A site made largely of β-strands poses a mixed chemical problem. Its nonpolar side chains offer surfaces to cover, while any exposed backbone groups need hydrogen-bond partners to replace the water that a binder displaces. Here such a site belonged to a DUF4258 domain-containing protein from Propionibacteriaceae, and the binder was a helical miniprotein of 65 residues. All structures and binding effects described here were inferred by computation, and none was observed experimentally.

Target sequence: MKLKLTQAARKHRIGAARIAHVVSTSQPTVGVRPSGEPEYYWIGGDDRGLELEIVGVLVQTDGEPTMLIIHAMPTALRRK

Starting binder sequence: MDFAAMDAKSPEFRRELKRAIERERRRAGGSRAAFSRALNRILQRRFSPEQKQVFFLVVAEVLKS

Structure prediction before any mutation:
Amino acid sequence: MKLKLTQAARKHRIGAARIAHVVSTSQPTVGVRPSGEPEYYWIGGDDRGLELEIVGVLVQTDGEPTMLIIHAMPTALRRK
Amino acid sequence: MDFAAMDAKSPEFRRELKRAIERERRRAGGSRAAFSRALNRILQRRFSPEQKQVFFLVVAEVLKS
């Protein structure tokens, strides 16, 4: 399964390797969007020990399923 | 069913996971909140990274059908 970032997910300049570490080592929660599509949420430490919040959706792109990361941010920067 | 004891690559793991997710979707009766709660209950079992990838694929497969 591939991992790709949207332009929005790059806003805080968190690289794919840090995101992949959180996704692989953390337990997600899942929501079902009004469209019926699942949306996955992670909060966990990256390979440097910094806590990230990450949102992804699974999409099919030509052949291989892809986890498309639509949001990634250090939890320390979270705004209400 | 103890999914955590199964090999992520086994056809049995994928098949039984798909059956469980389909059952929960039918039980939810169109309620997204009920289905989300059911999916999260399944995920709260500690899946390996490989088992989690199968979970994501199976959920997408079920929702696509």

In the starting model, the binder's second helix lay along the target strand bearing Val30 and Val32, with binder Ser36 and Asn40 hydrogen-bonded to its backbone. Leu43, in the binder's following loop, met target Gln27, Pro28 and Val30. The third helix faced target Met1, Pro38, Tyr40 and their neighbours. Each step altered the parent, meaning the best design up to that point.

The first step, Phe56→Met, was predicted to strengthen binding. From the third helix, phenylalanine had touched target Met1, Pro28, Tyr40, Trp42 and Met67. Methionine kept Met1, Pro28 and Tyr40, while binder Lys52 gained a hydrogen bond to target Gln27 and binder Leu63 reached target Val32. A flexible nonpolar chain may have let the helix settle more comfortably than a rigid ring did. This variant became the parent.

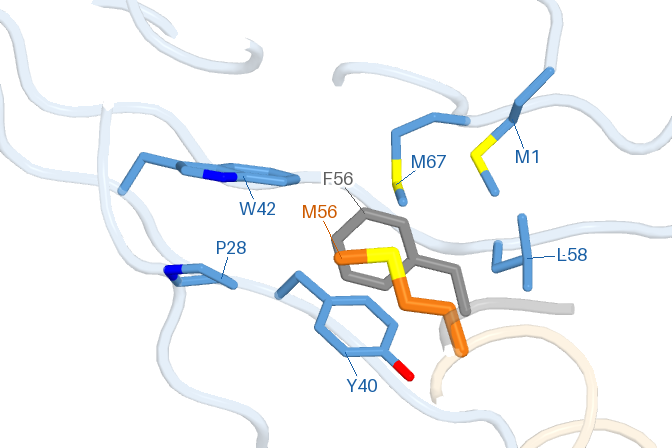
Phe56→Met near target Pro28, Tyr40 and Trp42, with the old side chain gray, the new one orange and target residues blue. The close-ups each come from a single predicted structure, whose polar contacts are dashed; only those that persist from model to model count as bonds in the text.

With Ser36→Arg + Lys52→Leu, predicted affinity stayed about level. In the second helix, position 36 traded a hydrogen bond to the backbone of target Val32 for contact with Gly31. In the third, position 52 traded its bond to target Gln27 for nonpolar contact with Pro28. New packing may have offset the lost bonds, and the parent was retained.

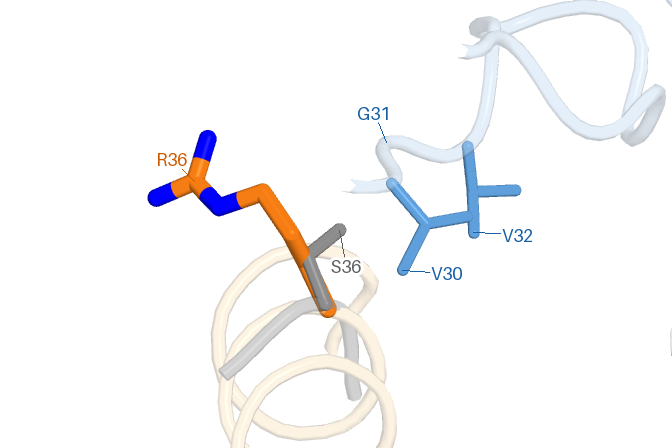
Ser36→Arg beside target Val30, Gly31 and Val32.

Leu43→Ala + Met56→Arg ranked far worse. Alanine kept the loop's backbone hydrogen bond to target Gln27 but lost leucine's contacts with Pro28, Thr29 and Val30. Arginine left target Met1 and Pro28 and lay against Tyr40 and Trp42. Removing nonpolar surface and placing a charge among aromatic rings could each have been costly, but the pair did not separate those effects.

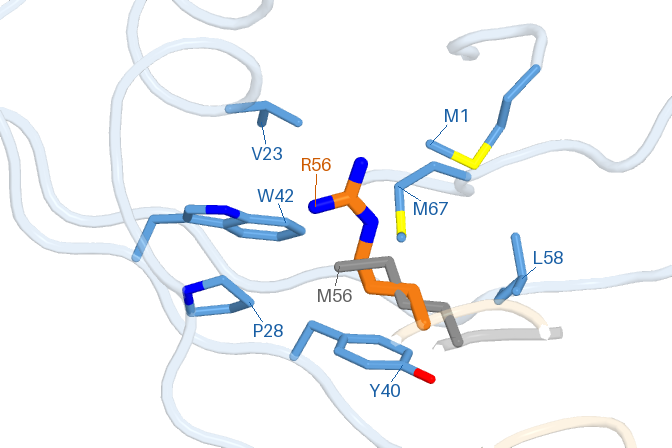
Met56→Arg among target Met1, Pro28, Tyr40 and Trp42.

Predicted affinity fell sharply with Leu39→Asn + Lys64→Ala. Leucine in the second helix had rested against target Val30, which asparagine only grazed, and binder Met56 lost target Met1 and Pro28. Lys64, near the binder's end, had merely brushed target Gln60, and alanine made no lasting contact. The likelier culprit was therefore the polar amide facing a valine, which offers it no side-chain hydrogen bond.

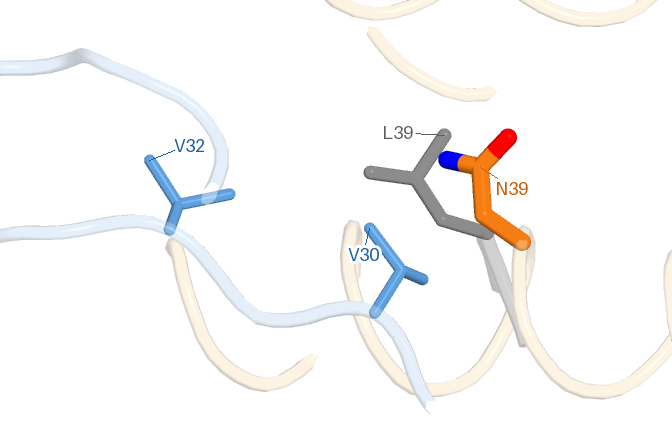
Leu39→Asn beside target Val30 and Val32.

Ala60→Arg had no clear predicted effect. Alanine in the third helix had scarcely reached target Pro38 and Leu58, whereas arginine lay along Leu58 and hydrogen-bonded to its backbone. Binder Met56 meanwhile lost target Met1. The added contacts brought no net advantage, so the substitution was not kept at this step.

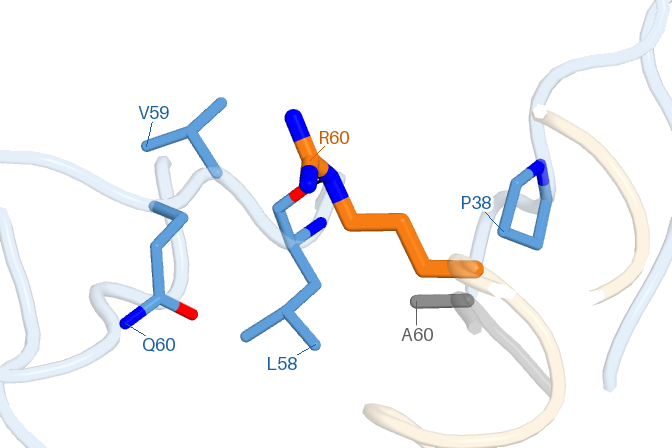
Ala60→Arg near target Pro38, Leu58 and Gln60.

Leu39→Met + Gln44→Gly was predicted to diminish binding. Methionine still touched target Val30, and glycine in the loop was as marginal to target Gln27 as glutamine had been. Binder Met56, however, slipped away from target Met1 and Pro28. A different shape at position 39 or a more flexible loop might have shifted the helices, but the contacts did not distinguish these explanations.

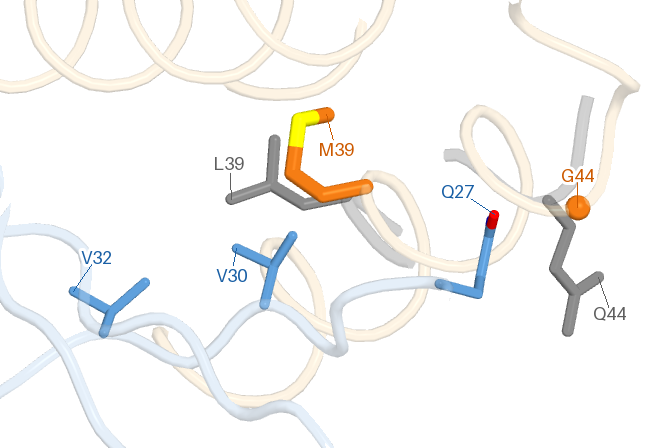
Leu39→Met + Gln44→Gly with target Gln27, Val30 and Val32.

For Leu39→Tyr, the predicted effect was strongly negative. Leucine had fitted against target Val30, but the variant could not be placed reliably on the target, so its contacts were unknown. The large ring may have been too bulky there. Together with the asparagine and methionine variants, this suggested a preference for leucine's shape as well as its nonpolar character.

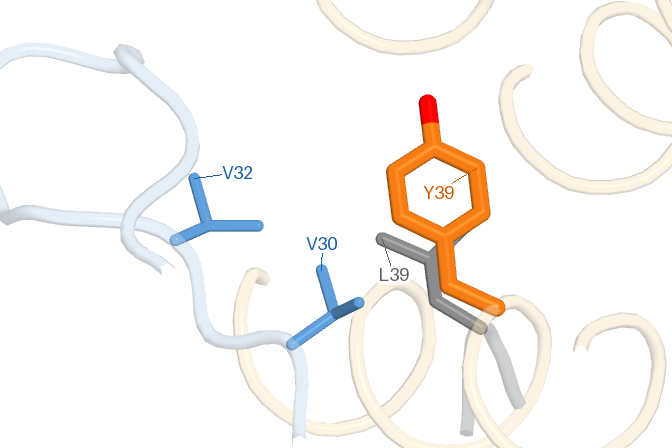
Leu39→Tyr with target Val30 and Val32.

Leu43→Val ranked worse. Valine preserved the backbone bond to target Gln27 and contact with Pro28, but no longer reached Thr29 or Val30, and binder Met56 lost target Pro28. Valine is shorter and branches closer to the backbone, so it probably filled this corner less well despite its similar chemistry.

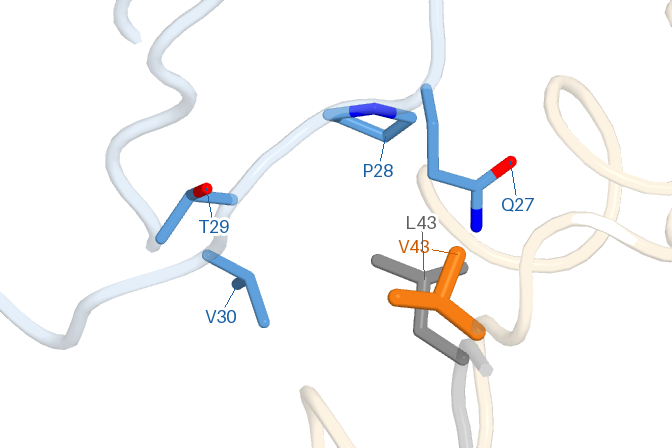
Leu43→Val beside target Gln27, Pro28, Thr29 and Val30.

Predicted affinity rose with Ala60→Arg + Leu63→Val. Arginine lay against target Leu58 and Gln60 and hydrogen-bonded to the latter. Late in the third helix, valine gave up leucine's contacts with target Val32 and Pro38 and only skimmed the surface. Binder Arg32 gained a bond to the backbone of target Val32 and contact with Arg33.

Because Ala60→Arg alone had been neutral, the gain seemed to require Val63, either by itself or with the arginine. Its smaller side chain may have allowed a closer approach to the strand. Both substitutions were carried forward.

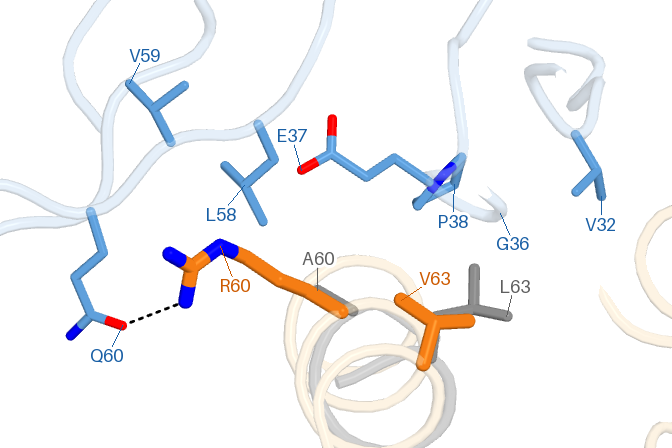
Ala60→Arg + Leu63→Val near target Val32, Pro38, Leu58 and Gln60.

Arg32→Val + Leu43→His was predicted to weaken binding greatly. In the second helix, valine still touched target Val32 but lost arginine's hydrogen bond and its reach to Arg33 and Pro34. Histidine bonded to the backbone of target Pro28, yet gave up Thr29, Val30 and the bond to Gln27. Both ends of the binder's grip on this strand were disturbed, so neither substitution could be blamed alone.

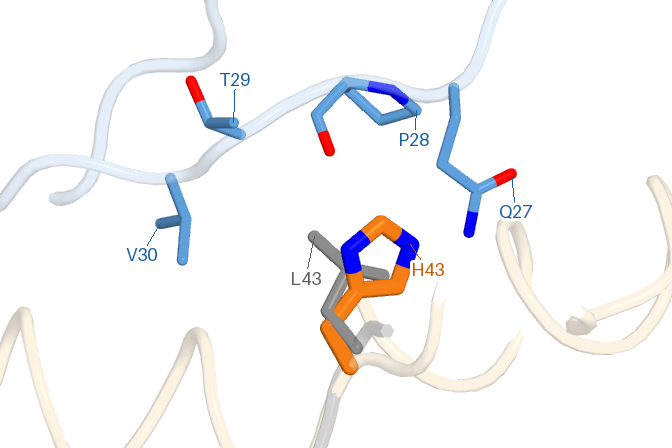
Leu43→His beside target Gln27, Pro28, Thr29 and Val30.

Pro49→Gln left the ranking essentially unchanged. Proline, early in the third helix, had made no persistent target contact. Glutamine touched target Ser24 and bonded to its backbone, while binder Arg60 lost its bond to target Gln60. A peripheral hydrogen bond often yields little because water is an equally good partner. The parent stayed.

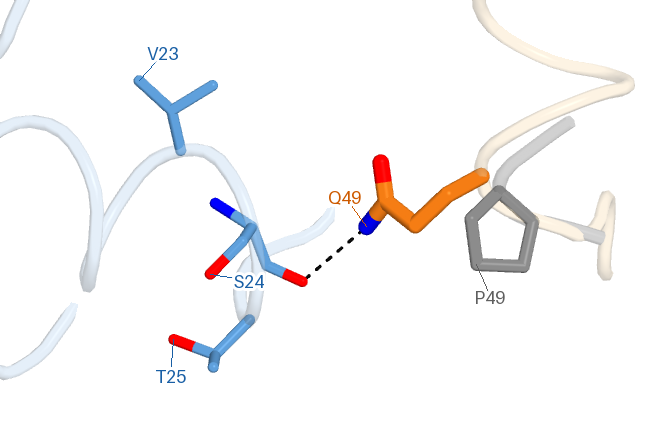
Pro49→Gln near target Val23, Ser24 and Thr25.

The predicted effect of Lys52→Thr + Met56→Leu was negative. Threonine touched target Pro28 but lacked lysine's bond to Gln27, and leucine kept target Tyr40 while losing Pro28. Binder Phe35 and Leu43 also lost contacts along the strand. Since position 52 had earlier given up that bond in a neutral pair, leucine's shorter, branched chain was the more plausible cause, though it was not tested alone.

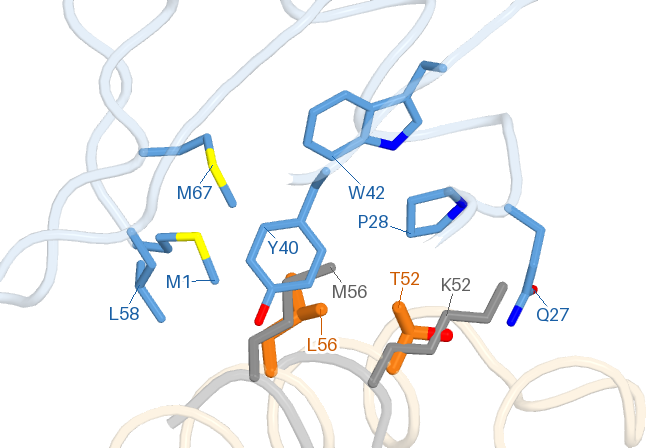
Lys52→Thr + Met56→Leu near target Gln27, Pro28 and Tyr40.

Gln53→Met ranked about the same as the parent. Both side chains reached from the third helix to target Met1, and binder Arg60 lost its bond to target Gln60. A more nonpolar partner for the target's first residue offered no evident advantage, so glutamine remained.

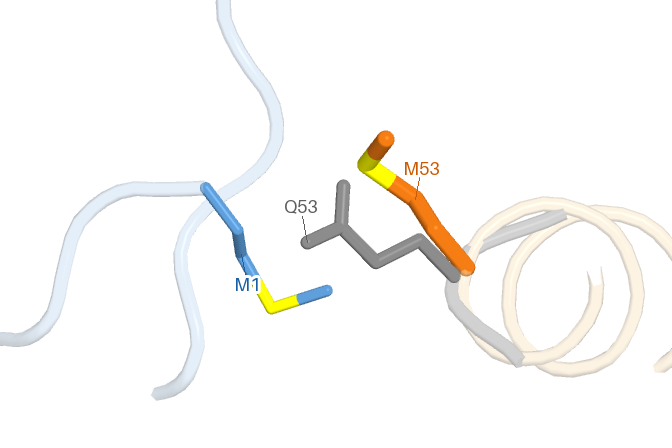
Gln53→Met beside target Met1.

Predicted affinity also held steady with Arg60→Lys. Lysine kept contact with target Leu58, bonded to its backbone and formed a salt bridge with Glu37, in place of arginine's interactions with target Gln60. Either long, basic side chain apparently suited this position, and arginine was retained.

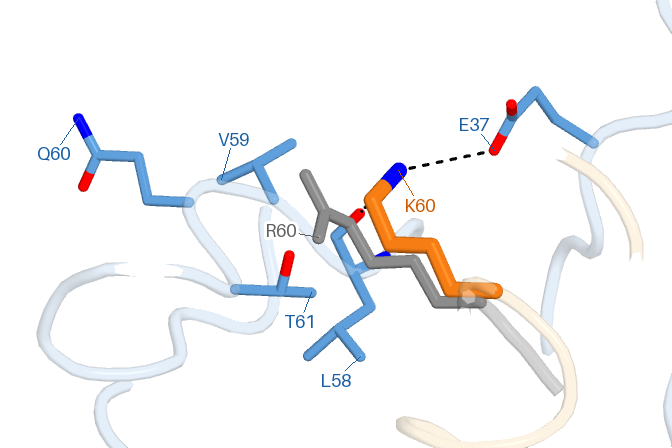
Arg60→Lys near target Glu37, Leu58 and Gln60.

Gln44→Asp was predicted to boost binding. In the parent, this loop glutamine had touched target Gln27 and bonded to the backbone of Pro28, whereas aspartate was only just within reach of Gln27. Binder Arg45 moved against that residue, and binder Leu43 lost target Thr29 and Val30. These contacts did not explain the gain, which might have reflected a more favorable loop conformation. The variant became the parent.

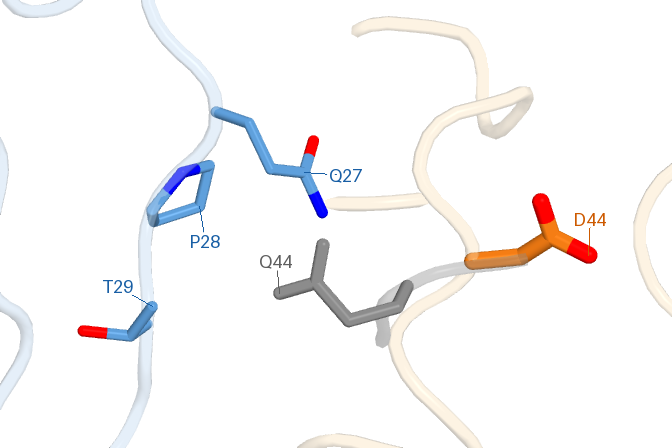
Gln44→Asp near target Gln27, Pro28 and Thr29.

Predicted affinity dropped steeply with Arg32→Val + Asn40→Val, and no trustworthy model of the complex emerged. In the parent, these second-helix residues had hydrogen-bonded to the backbone of target Val32 and Val30, respectively. A valine side chain can make neither bond, so the helix had plausibly lost the polar contacts that aligned it with the strand.

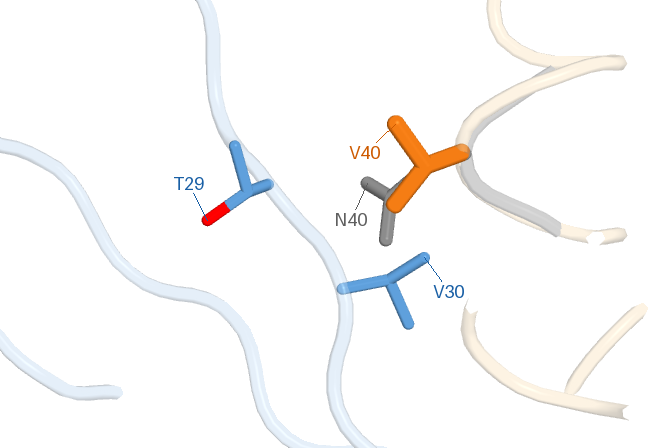
Asn40→Val laid onto the parent's pose, beside target Thr29 and Val30.

Asn40→Ser + Leu43→Tyr ranked far below the parent. Serine kept the bond to the backbone of target Val30 but lost asparagine's packing there. Tyrosine touched target Gln27 and Pro28, while binder Lys52 and Met56 both lost Pro28 and Lys52 lost its bond to Gln27. The ring may have crowded the third helix away, although serine's smaller size could also have contributed.

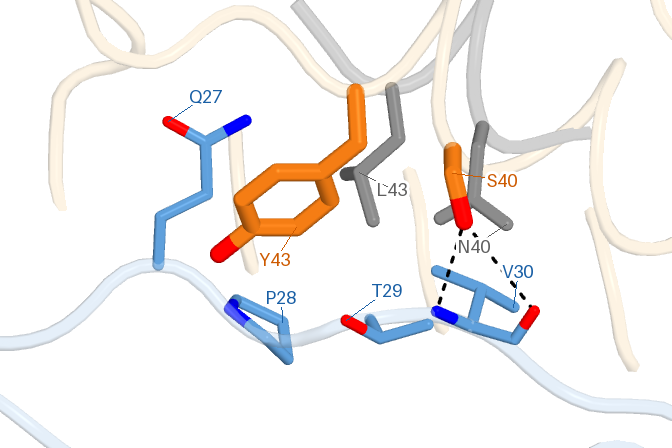
Asn40→Ser + Leu43→Tyr with target Gln27, Pro28, Thr29 and Val30.

Asn40→Ile was predicted to weaken binding. Isoleucine lost the hydrogen bond to the backbone of target Val30 and made only glancing contact with that residue. This single substitution supported the inference that asparagine's amide suited the strand better than added nonpolar bulk did.

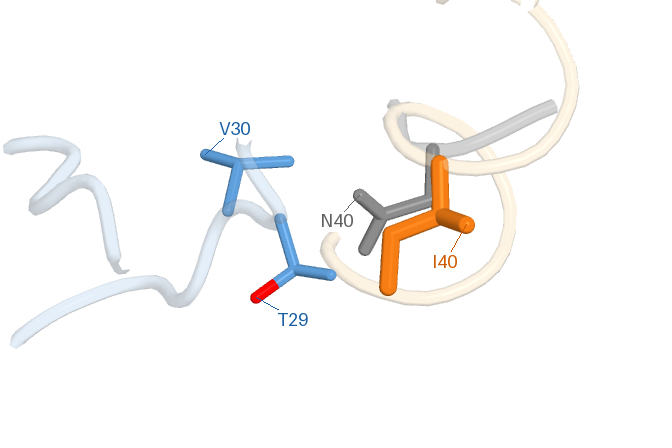
Asn40→Ile beside target Thr29 and Val30.

The best design overall carried Gln44→Asp + Phe56→Met + Ala60→Arg + Leu63→Val. It ranked far better than the starting binder, and its interface was predicted with confidence.

Final binder sequence: MDFAAMDAKSPEFRRELKRAIERERRRAGGSRAAFSRALNRILDRRFSPEQKQVFMLVVREVVKS

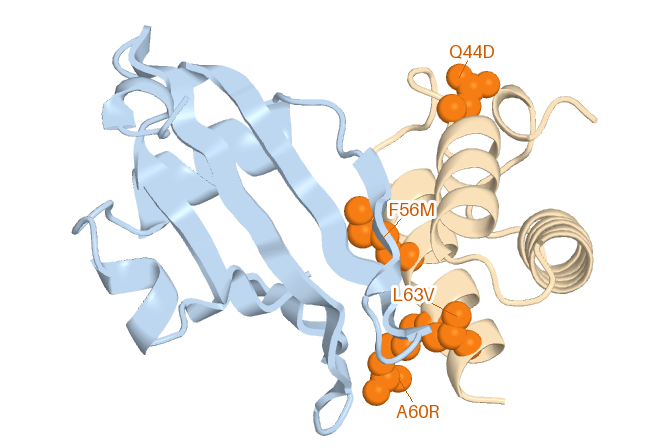
The final complex, with the target pale blue, the binder pale orange and side chains that differ from the start shown as orange spheres.

Taken together, the predictions favored a second helix that met the target strand with both kinds of chemistry. Binder Arg32, Ser36 and Asn40 hydrogen-bonded to the backbone of target Val32 and Val30, while binder Phe35 and Leu39 covered those valines' side chains. Ser36 appeared replaceable, whereas Asn40 did not, and Arg32 was replaced only in pairs, which fared badly. The loop did best with Leu43 against target Pro28 and aspartate at position 44.

On the third helix, the predictions favored flexible, nonpolar Met56 against target Pro28, Tyr40 and Met67, with binder Leu57 and Val59 covering target Pro65 and Pro38. They also favored the smaller valine at position 63 together with arginine or lysine at 60. They argued against replacing Leu39 or Leu43 with smaller, polar or aromatic residues, against nonpolar residues at 40, and, less certainly, against a charge at 56. Extra peripheral contacts alone brought no predicted gain in affinity.